# Nanobody mutations at a mixed polar and nonpolar site on a NifU domain

A surface that places hydrocarbon beside charge poses a chemical problem: a binder must exclude water from the nonpolar parts while compensating any polar groups it buries. The site considered here, on a NIF system FeS cluster assembly NifU N-terminal domain-containing protein, combines nonpolar strand and helix residues with an aspartate-rich loop. The binder is a 121-residue nanobody.

Target sequence: MNDFAKLFEFEDLGQVLVMLDRGDDGPEVRLYFKPDGLGVCSVACSNFPGDEDEQWDHAEKGFATVDSQGVHSIVAKAMKVVPASLG

Starting nanobody: QVQLVESGGGLVQAGDSLRLSCAASGLTIGLNTMGWFRQAPGREREFVASIAWFGTTYYGTDSVKGRFAISRDNAKNTMYLQMNSLKPEDTAVYYCAAKTPGTRPSGYNYWGQGTQVTVSS

The predicted pose of the binder on its target:
Amino acid sequence: MNDFAKLFEFEDLGQVLVMLDRGDDGPEVRLYFKPDGLGVCSVACSNFPGDEDEQWDHAEKGFATVDSQGVHSIVAKAMKVVPASLG
Amino acid sequence: QVQLVESGGGLVQAGDSLRLSCAASGLTIGLNTMGWFRQAPGREREFVASIAWFGTTYYGTDSVKGRFAISRDNAKNTMYLQMNSLKPEDTAVYYCAAKTPGTRPSGYNYWGQGTQVTVSS
């Protein structure tokens, strides 16, 4: 059962994991990726508006929009920018 | 280094529109959850709007919902806040902020200097 995780595999970018999970500030949708020469990086969206039920509804709906094309686009750009910014 | 620079603030009259910009350097807007906050004198900083890395937008209070719109232009690495039908109670310093990638952060790590919006009647 993978309602809380999406694993993407790209020949050019490797593996990217997107998780719907409980964070310190409530639900979060987090993308994990591994830029060259760096450890695993992640980016999250959390602090959704409303009460706890509304927050989970927002997070679940947001997670549902995540697809392979969107993830590839985001990570492809990150792979070019993050290594350059870190030297 | 990460730098967020707001612009577009100023003095306007009630009913006017204003568009704030947040230009980012040292981070990629589309990889981060980005937000707008505001702080009026004597009040605590208030969440206004955010745009998630996956593109969905969220708004803080009913008073801004329907009047304000957050957007971004990933090619220009810039976030915007369109503010319509401005009211004197919208008077505040407006800040852009970012949640950057990392192992631990759950809050906004980077903040701009703020831009003053003053709405007169």
């Amino acid at each position: 059962m993978n309602d809380f995780a999406k694993l993407f595999e790209f020949e050019d970018l490797g593996q990217v994991l997107v998780m719907l999970d409980r964070g310190d500030d409530g639900p979060e949708v987090r993308l994990y990726f591994k830029p060259d020469g760096l450890g695993v990086c992640s980016v999250a969206c959390s602090n959704f508006p409303g009460d706890e039920d509304e927050q989970w509804d927002h997070a679940e709906k947001g997670f549902a929009t995540v697809d392979s094309q969107g993830v590839h686009s985001i990570v492809a750009k990150a792979m070019k920018v993050v290594p350059a910014s870190l030297g | 280094q990460v730098q967020l620079v707001e612009s577009g603030g100023g003095l306007v009259q009630a009913g006017d529109s204003l568009r704030l910009s947040c230009a980012a350097s040292g981070l990629t807007i589309g990889l981060n959850t980005m937000g707008w906050f505001r702080q009026a004198p004597g009040r605590e900083r208030e969440f206004v709007a955010s745009i998630a890395w996956f593109g969905t937008t969220y708004y803080g209070t009913d008073s801004v919902k329907g009047r304000f719109a957050i957007s971004r232009d990933n090619a220009k690495n810039t976030m915007y806040l369109q503010m319509n039908s401005l009211k004197p109670e919208d008077t505040a310093v407006y800040y852009c902020a970012a949640k950057t990638p990392g192992t631990r952060p759950s809050g906004y790590n980077y903040w701009g200097q703020g831009t003053q919006v003053t709405v007169s009647s």

All structures are computed, and every effect on binding is a prediction drawn from them, not a measurement. Numbering is sequential along each chain and follows no antibody scheme. Mutations are always in the nanobody, and target residues are identified as such. Each trial modifies, and is compared with, the working design, meaning the best one so far.

## CDR1 and CDR2 against the target helices

Trial 1 introduces p.Leu31Gln/p.Tyr58Ala. Leu31 rests on target Ile74 and Ala78, and Tyr58 on target Phe48, Pro49 and His58. Predicted affinity falls, and the starting design is retained. No reliable binding pose emerges. Both mutations remove nonpolar surface, so either could be responsible.

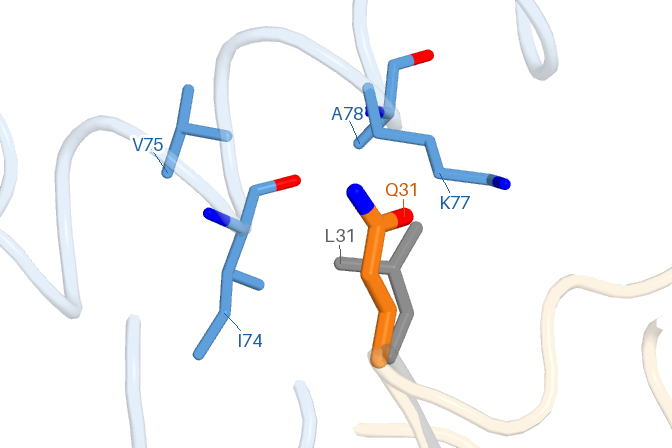
p.Leu31Gln overlaid on the earlier pose near target Ile74, Lys77 and Ala78, with the old side chain gray, the new one orange and target residues blue. Dashes in these pictures mark polar contacts in a single prediction; the text follows the consensus of the predictions, so the two can differ.

## CDR3 and the Tyr58 contact

Trial 2 makes p.Pro105Gln at a residue that only grazes target Arg30. The variant is expected to be a much stronger binder and becomes the working design. Gln105 has no persistent target contact, but framework Phe47 now meets target Pro49, and Pro101 meets target Ala44. Removing proline's backbone constraint may let CDR3 settle differently.

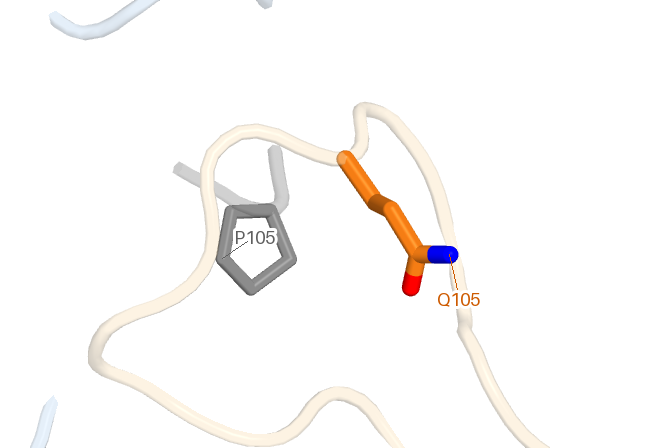
p.Pro105Gln, with the old binder overlaid on the new pose and no target residue near enough to draw.

In trial 3, p.Tyr108Ala truncates a ring with no stable target contact. Predicted affinity falls sharply, and the mutation is dropped. The complex cannot be modelled with confidence. Contacts do not explain the loss, although the ring might support the fold of CDR3.

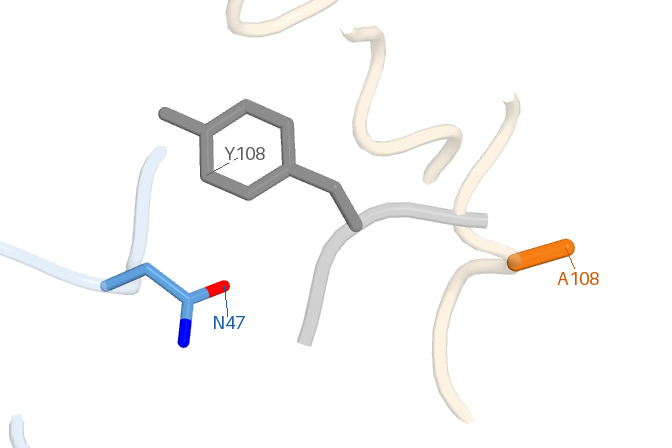
p.Tyr108Ala overlaid on the earlier pose, beside target Asn47.

Trial 4 combines p.Tyr58Phe/p.Gly107Arg. Tyr58 lies against target Phe48, Pro49 and His58, while the Gly107 backbone hydrogen-bonds to target Asp25. This is a much poorer predicted binder and is set aside. Its pose is uncertain, and the lost hydroxyl cannot be separated from the added arginine.

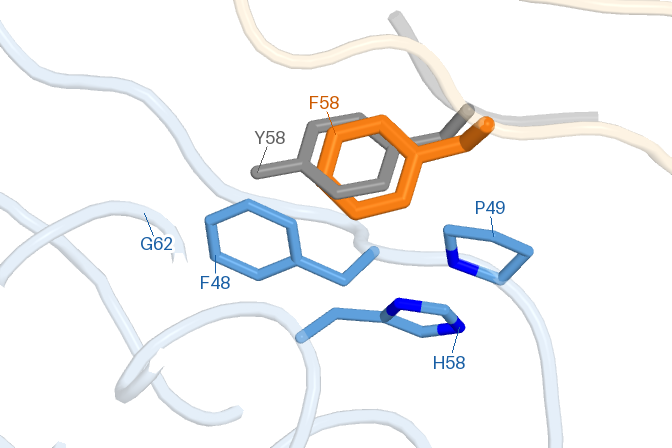
p.Tyr58Phe among target Phe48, Pro49, His58 and Gly62.

Trial 5, p.Tyr108Lys, puts a flexible cation in place of the same noncontacting ring. Predicted affinity again falls steeply, so Tyr108 stays. No dependable pose is found. Since neither a small nor a long side chain substitutes, the aromatic ring itself may matter.

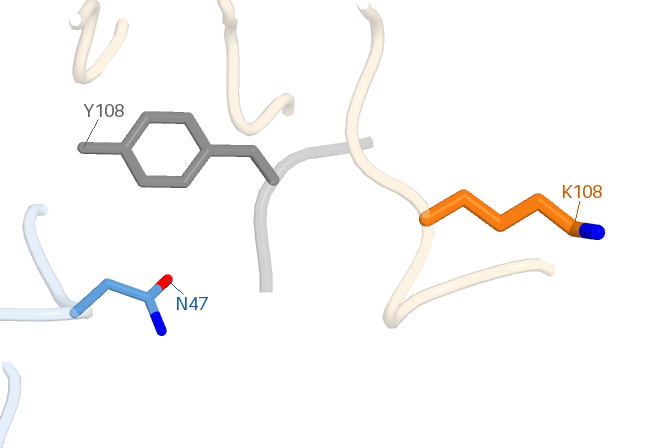
p.Tyr108Lys overlaid on the earlier pose, beside target Asn47.

## The acidic loop and the nonpolar patch

Trial 6 applies p.Gly30Ser/p.Gly107Arg. Gly30 brushes target Ile74, and Gly107 makes its backbone bond to target Asp25. The pair is a better predicted binder and is carried forward.

Ser30 lightly contacts target Ile74 and Lys77. Arg107 lies against target Asp25, hydrogen-bonding to it through both backbone and side chain, and adds bonds to target Asn47 and the backbone of target Phe48. Lys99 and Arg104 gain salt bridges to target Glu28 and Asp21, respectively. A cation plausibly suits this acidic region, though the trial does not isolate it. Its tolerance here casts suspicion on p.Tyr58Phe in trial 4.

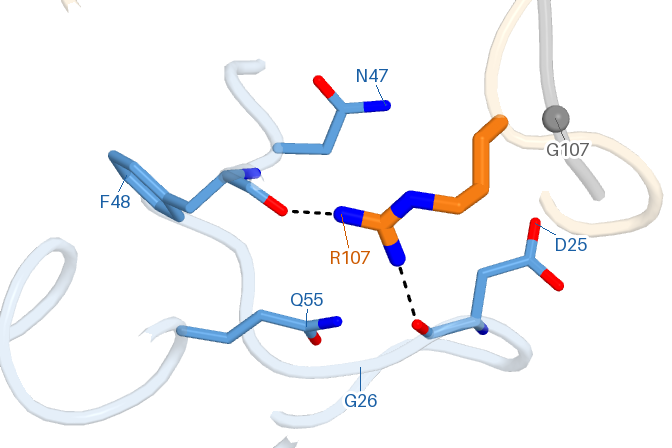
p.Gly107Arg near target Asp25, Asn47, Phe48 and Gln55.

Trial 7 tests p.Ser30Asp/p.Phe54Asn. Ser30 sits at the margin by target Ile74 and Lys77, whereas Phe54 covers target Val29, Phe48, Gly62 and Val66. The variant is expected to be a far weaker binder and is not kept. It has no trustworthy pose. An amide probably serves this nonpolar patch badly, but the new charge may also contribute.

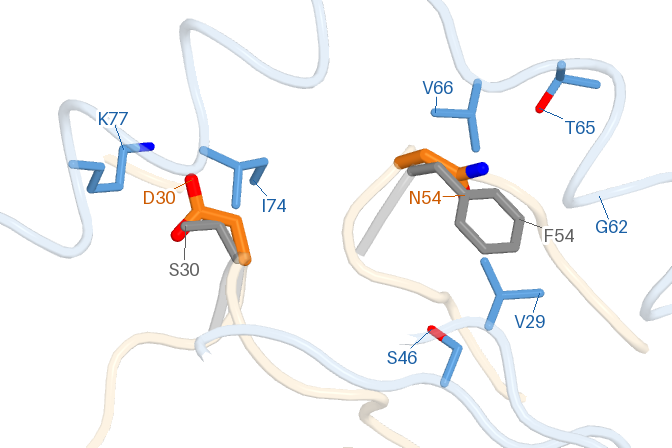
p.Ser30Asp/p.Phe54Asn overlaid on the earlier pose, near target Val29, Val66, Ile74 and Lys77.

## CDR3 along the target strands

In trial 8, p.Gly102Asp adds a carboxylate where the working design has no regular contact. Predicted affinity is essentially unchanged, and Gly102 is retained. Asp102 only skims target Arg30, while Arg104 and Arg107 lose hydrogen bonds to the target. Any charge attraction may be offset by those losses.

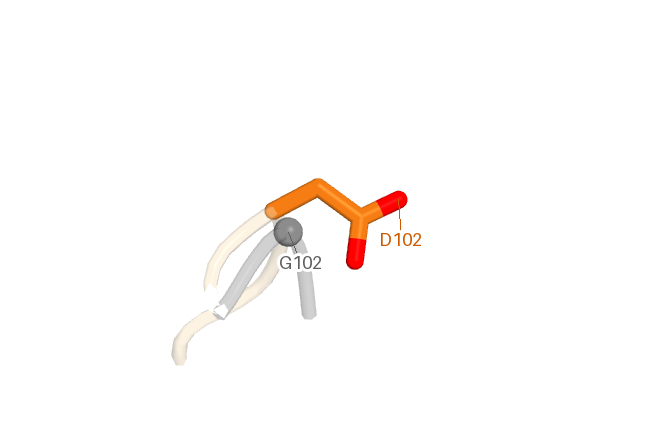
p.Gly102Asp, with no target residue near enough to draw.

Trial 9, p.Gln105Pro, restores proline at a residue now lightly touching target Asp24 and Asp25. The result is a much poorer predicted binder, so Gln105 remains. The pose becomes unreliable. So large a loss from such slight contacts suggests an effect on loop shape.

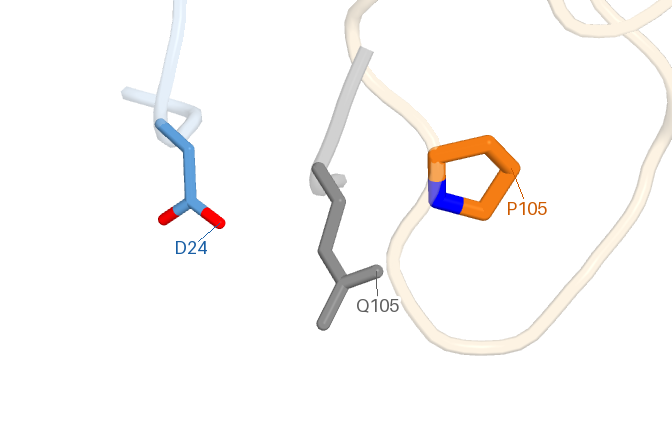
p.Gln105Pro overlaid on the earlier pose, beside target Asp24.

Trial 10 pairs p.Phe54Pro/p.Gln105Ala, altering the ring on target Val29, Phe48, Gly62 and Val66 and the amide near target Asp24 and Asp25. Predicted affinity falls heavily, and both mutations are discarded. No convincing complex is obtained. Proline removes aromatic packing and may distort CDR2, but the effect of Ala105 is unresolved.

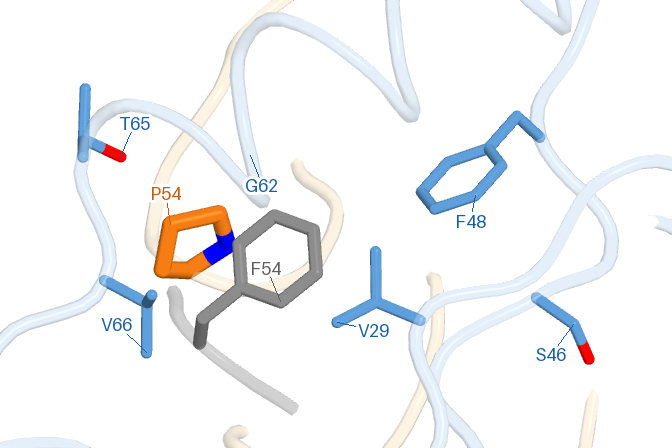
p.Phe54Pro near target Val29, Phe48, Gly62 and Val66.

Trial 11 enlarges two residues with p.Leu31Trp/p.Pro101Tyr. Leu31 contacts target Ile74 and Ala78; Pro101 rests on target Val43 and Ala44, with a backbone hydrogen bond to target Arg30. A much weaker binder is expected, and the working design stands. The variant cannot be placed with confidence, perhaps because one or both rings are too bulky.

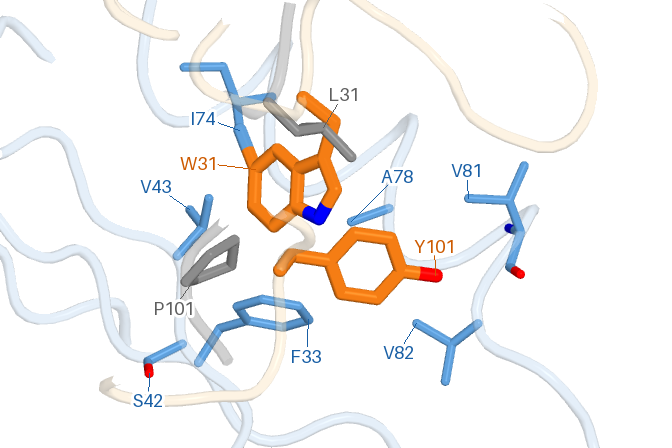
p.Leu31Trp/p.Pro101Tyr near target Ser42, Val43, Ile74 and Ala78.

Trial 12 makes p.Ser50Gly/p.Gln105Arg. Ser50 grazes target Pro49, and Gln105 grazes target Asp24 and Asp25. This is a far poorer predicted binder and is not adopted. Gly50 has no lasting contact, and Arg105 hardly reaches target Asp24. Despite a few new contacts elsewhere, Thr33 loses hydrogen bonds to target Ser46 and Asn47. Placing a cation near aspartates is apparently not enough, though Gly50 may be responsible.

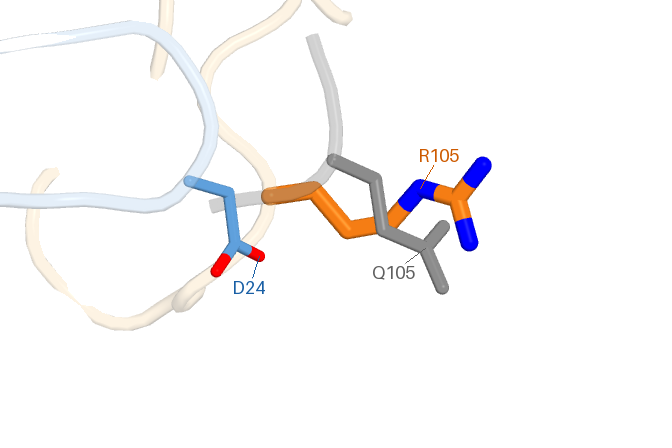
p.Gln105Arg beside target Asp24.

Trial 13 introduces p.Arg107Ser/p.Tyr108Lys. Arg107 bonds to target Asp25, Asn47 and Phe48, and Tyr108 by now leans on target Asn47. Predicted affinity falls markedly, and neither mutation is kept. The pose is undetermined. Because Lys108 alone was already damaging, little can be inferred about Ser107.

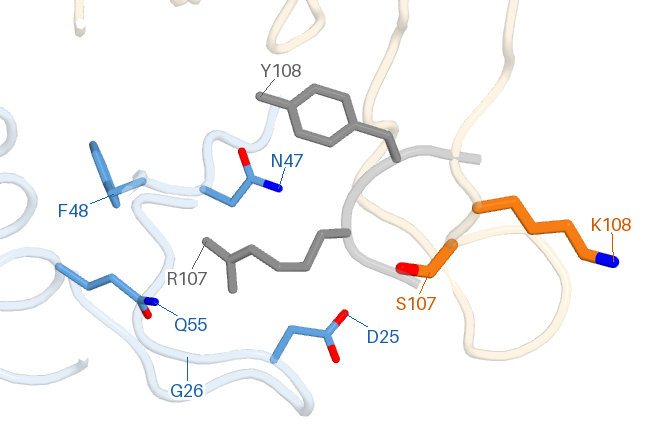
p.Arg107Ser/p.Tyr108Lys overlaid on the earlier pose, near target Asp25, Asn47 and Phe48.

Trial 14 combines p.Pro101Ile/p.Gly102Asp. Pro101 contacts target Arg30, Val43 and Ala44, while Gly102 has no steady partner. The variant is expected to be a stronger binder and becomes the working design.

Ile101 packs against target Arg30, Ala44 and Cys45, and Asp102 remains unengaged. Leu31, Thr33 and Lys99 gain packing on target Ala44, Asn47 and Cys45, respectively, although Arg107 loses contacts with target Asp25. Since Asp102 alone was neutral, isoleucine is the likelier contributor, perhaps because its branched side chain fits the strand surface.

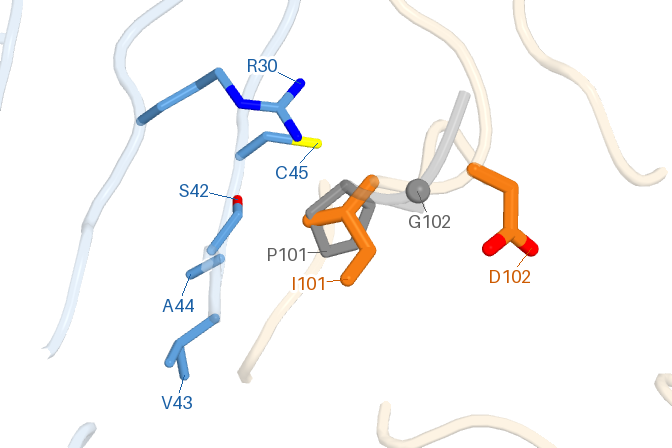
p.Pro101Ile/p.Gly102Asp near target Arg30, Val43, Ala44 and Cys45.

Trial 15, p.Arg107Gly, removes a side chain that now only brushes target Asn47. Predicted affinity falls sharply, so Arg107 stays. Gly107 bonds through its backbone to target Asp25, but the pose shifts, and Leu31 and Thr33 lose their backbone pairing with target Cys45. Arginine thus seems to help maintain the binding orientation beyond what its direct contact suggests.

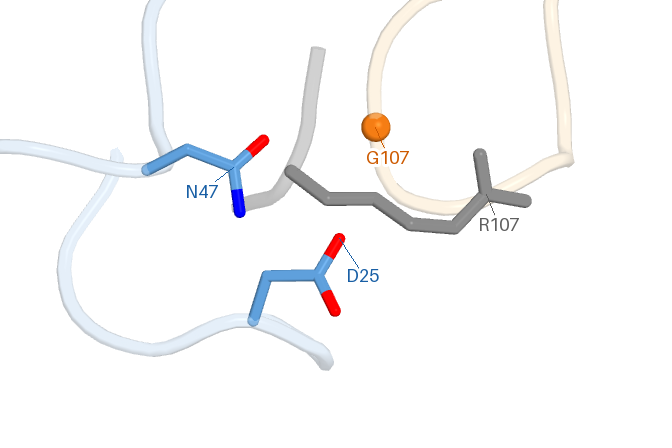
p.Arg107Gly near target Asp25 and Asn47.

Trial 16 applies p.Ile101Ala/p.Gln105Pro. Ile101 lies on target Arg30, Ala44 and Cys45, and Gln105 now rests on target Asp24. The pair gives a poorer predicted binder and is dropped. Ala101 contacts target Ser42, Val43 and Ala44, with backbone bonds to target Arg30 and Ser42. Pro105 skims target Asp24 and Asp25, and Leu31 loses target Ala44 and Cys45. Either mutation could disturb the fit along the strand.

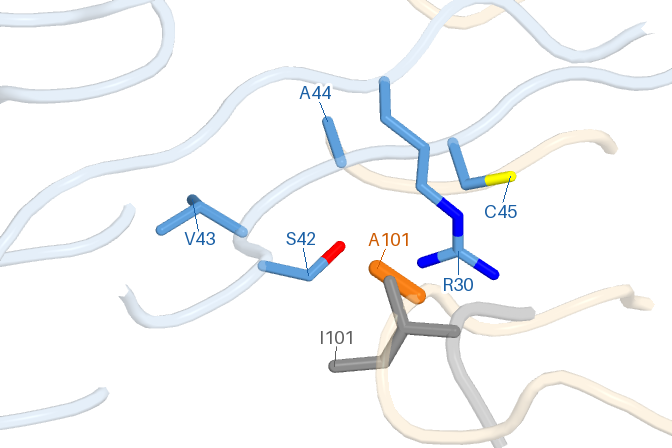
p.Ile101Ala near target Arg30, Ser42, Val43, Ala44 and Cys45.

Trial 17 makes p.Gln105Pro alone, replacing the glutamine that rests on target Asp24. A much weaker binder is expected, and Gln105 is retained. Pro105 makes only glancing contact with target Asp24 and Arg30, and the pose moves, breaking the pairing of Leu31 and Thr33 with target Cys45. Proline can therefore account for the loss in trial 16, where Ala101 may even have softened it.

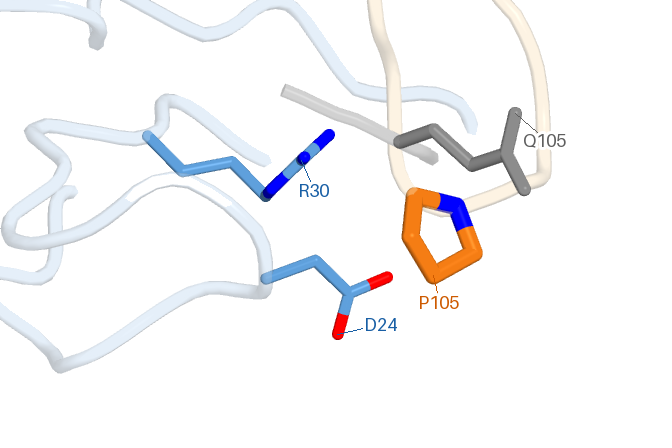
p.Gln105Pro, with the old binder overlaid on the new pose, near target Asp24 and Arg30.

## CDR2 beside the target helix

In trial 18, p.Thr56Val exchanges a hydroxyl for a methyl group at a residue grazing target Thr65. Predicted affinity holds about level, and Thr56 stays. Valine makes the same marginal contact, suggesting that polarity matters little here.

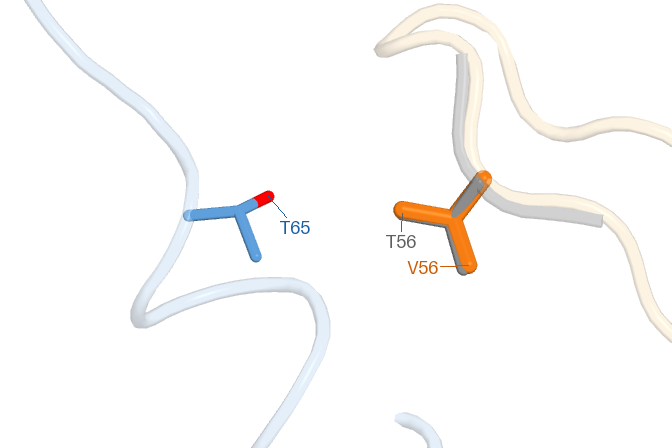
p.Thr56Val beside target Thr65.

Trial 19, p.Tyr58Val, replaces the ring lying on target Phe48, Pro49 and His58. The variant is a much poorer predicted binder and is not kept. No credible pose results. Valine probably cannot span these three cyclic side chains, and the earlier phenylalanine variant hints that tyrosine's hydroxyl also matters.

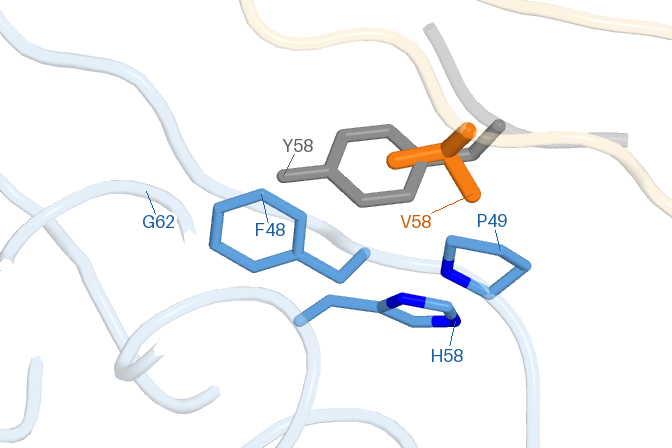
p.Tyr58Val among target Phe48, Pro49, His58 and Gly62.

## The interface as a whole

The best design comes from trial 14 and carries p.Gly30Ser/p.Pro101Ile/p.Gly102Asp/p.Pro105Gln/p.Gly107Arg. It is expected to be a much stronger binder than the starting nanobody, although its modelled interface is only moderately certain.

Final nanobody: QVQLVESGGGLVQAGDSLRLSCAASGLTISLNTMGWFRQAPGREREFVASIAWFGTTYYGTDSVKGRFAISRDNAKNTMYLQMNSLKPEDTAVYYCAAKTIDTRQSRYNYWGQGTQVTVSS

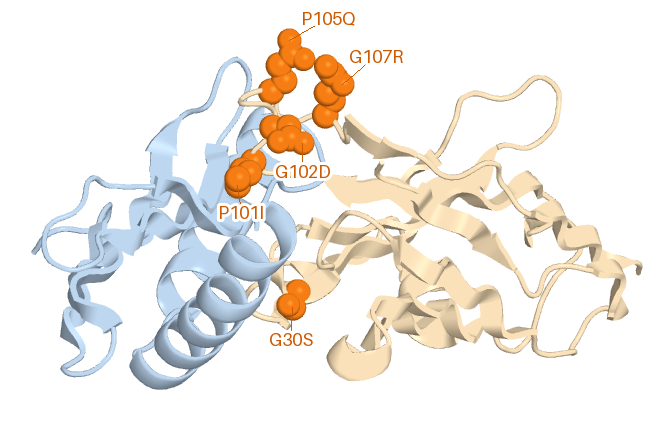
The final complex, with the target pale blue, the binder pale orange and side chains that differ from the start as orange spheres.

The predictions favor an aromatic CDR2. Trp53, never mutated here, covers target Val18, Val29, Leu31, Val66 and Ile74, with Phe54 on the adjoining nonpolar patch and Tyr58 on target Phe48, Pro49 and His58. Along the strand, they favor the medium aliphatic side chains of Leu31 and Ile101, with Leu31 and Thr33 pairing their backbones with target Cys45.

At the acidic region, the models use cations at positions 99 and 104 to bridge to target Glu28 and Asp21, while Ser106 hydrogen-bonds to target Asp25. Gln105, Arg107 and Tyr108 are favored despite modest contacts, probably because they shape or orient CDR3. Positions 56 and 102 tolerate the substitutions tried.

The clearest changes to avoid are proline at 105, glycine at 107, and loss of tyrosine at 58 or 108. On evidence from paired mutations only, the predictions also disfavor removing the ring at 54, making position 31 polar, and placing bulky aromatics at 31 and 101.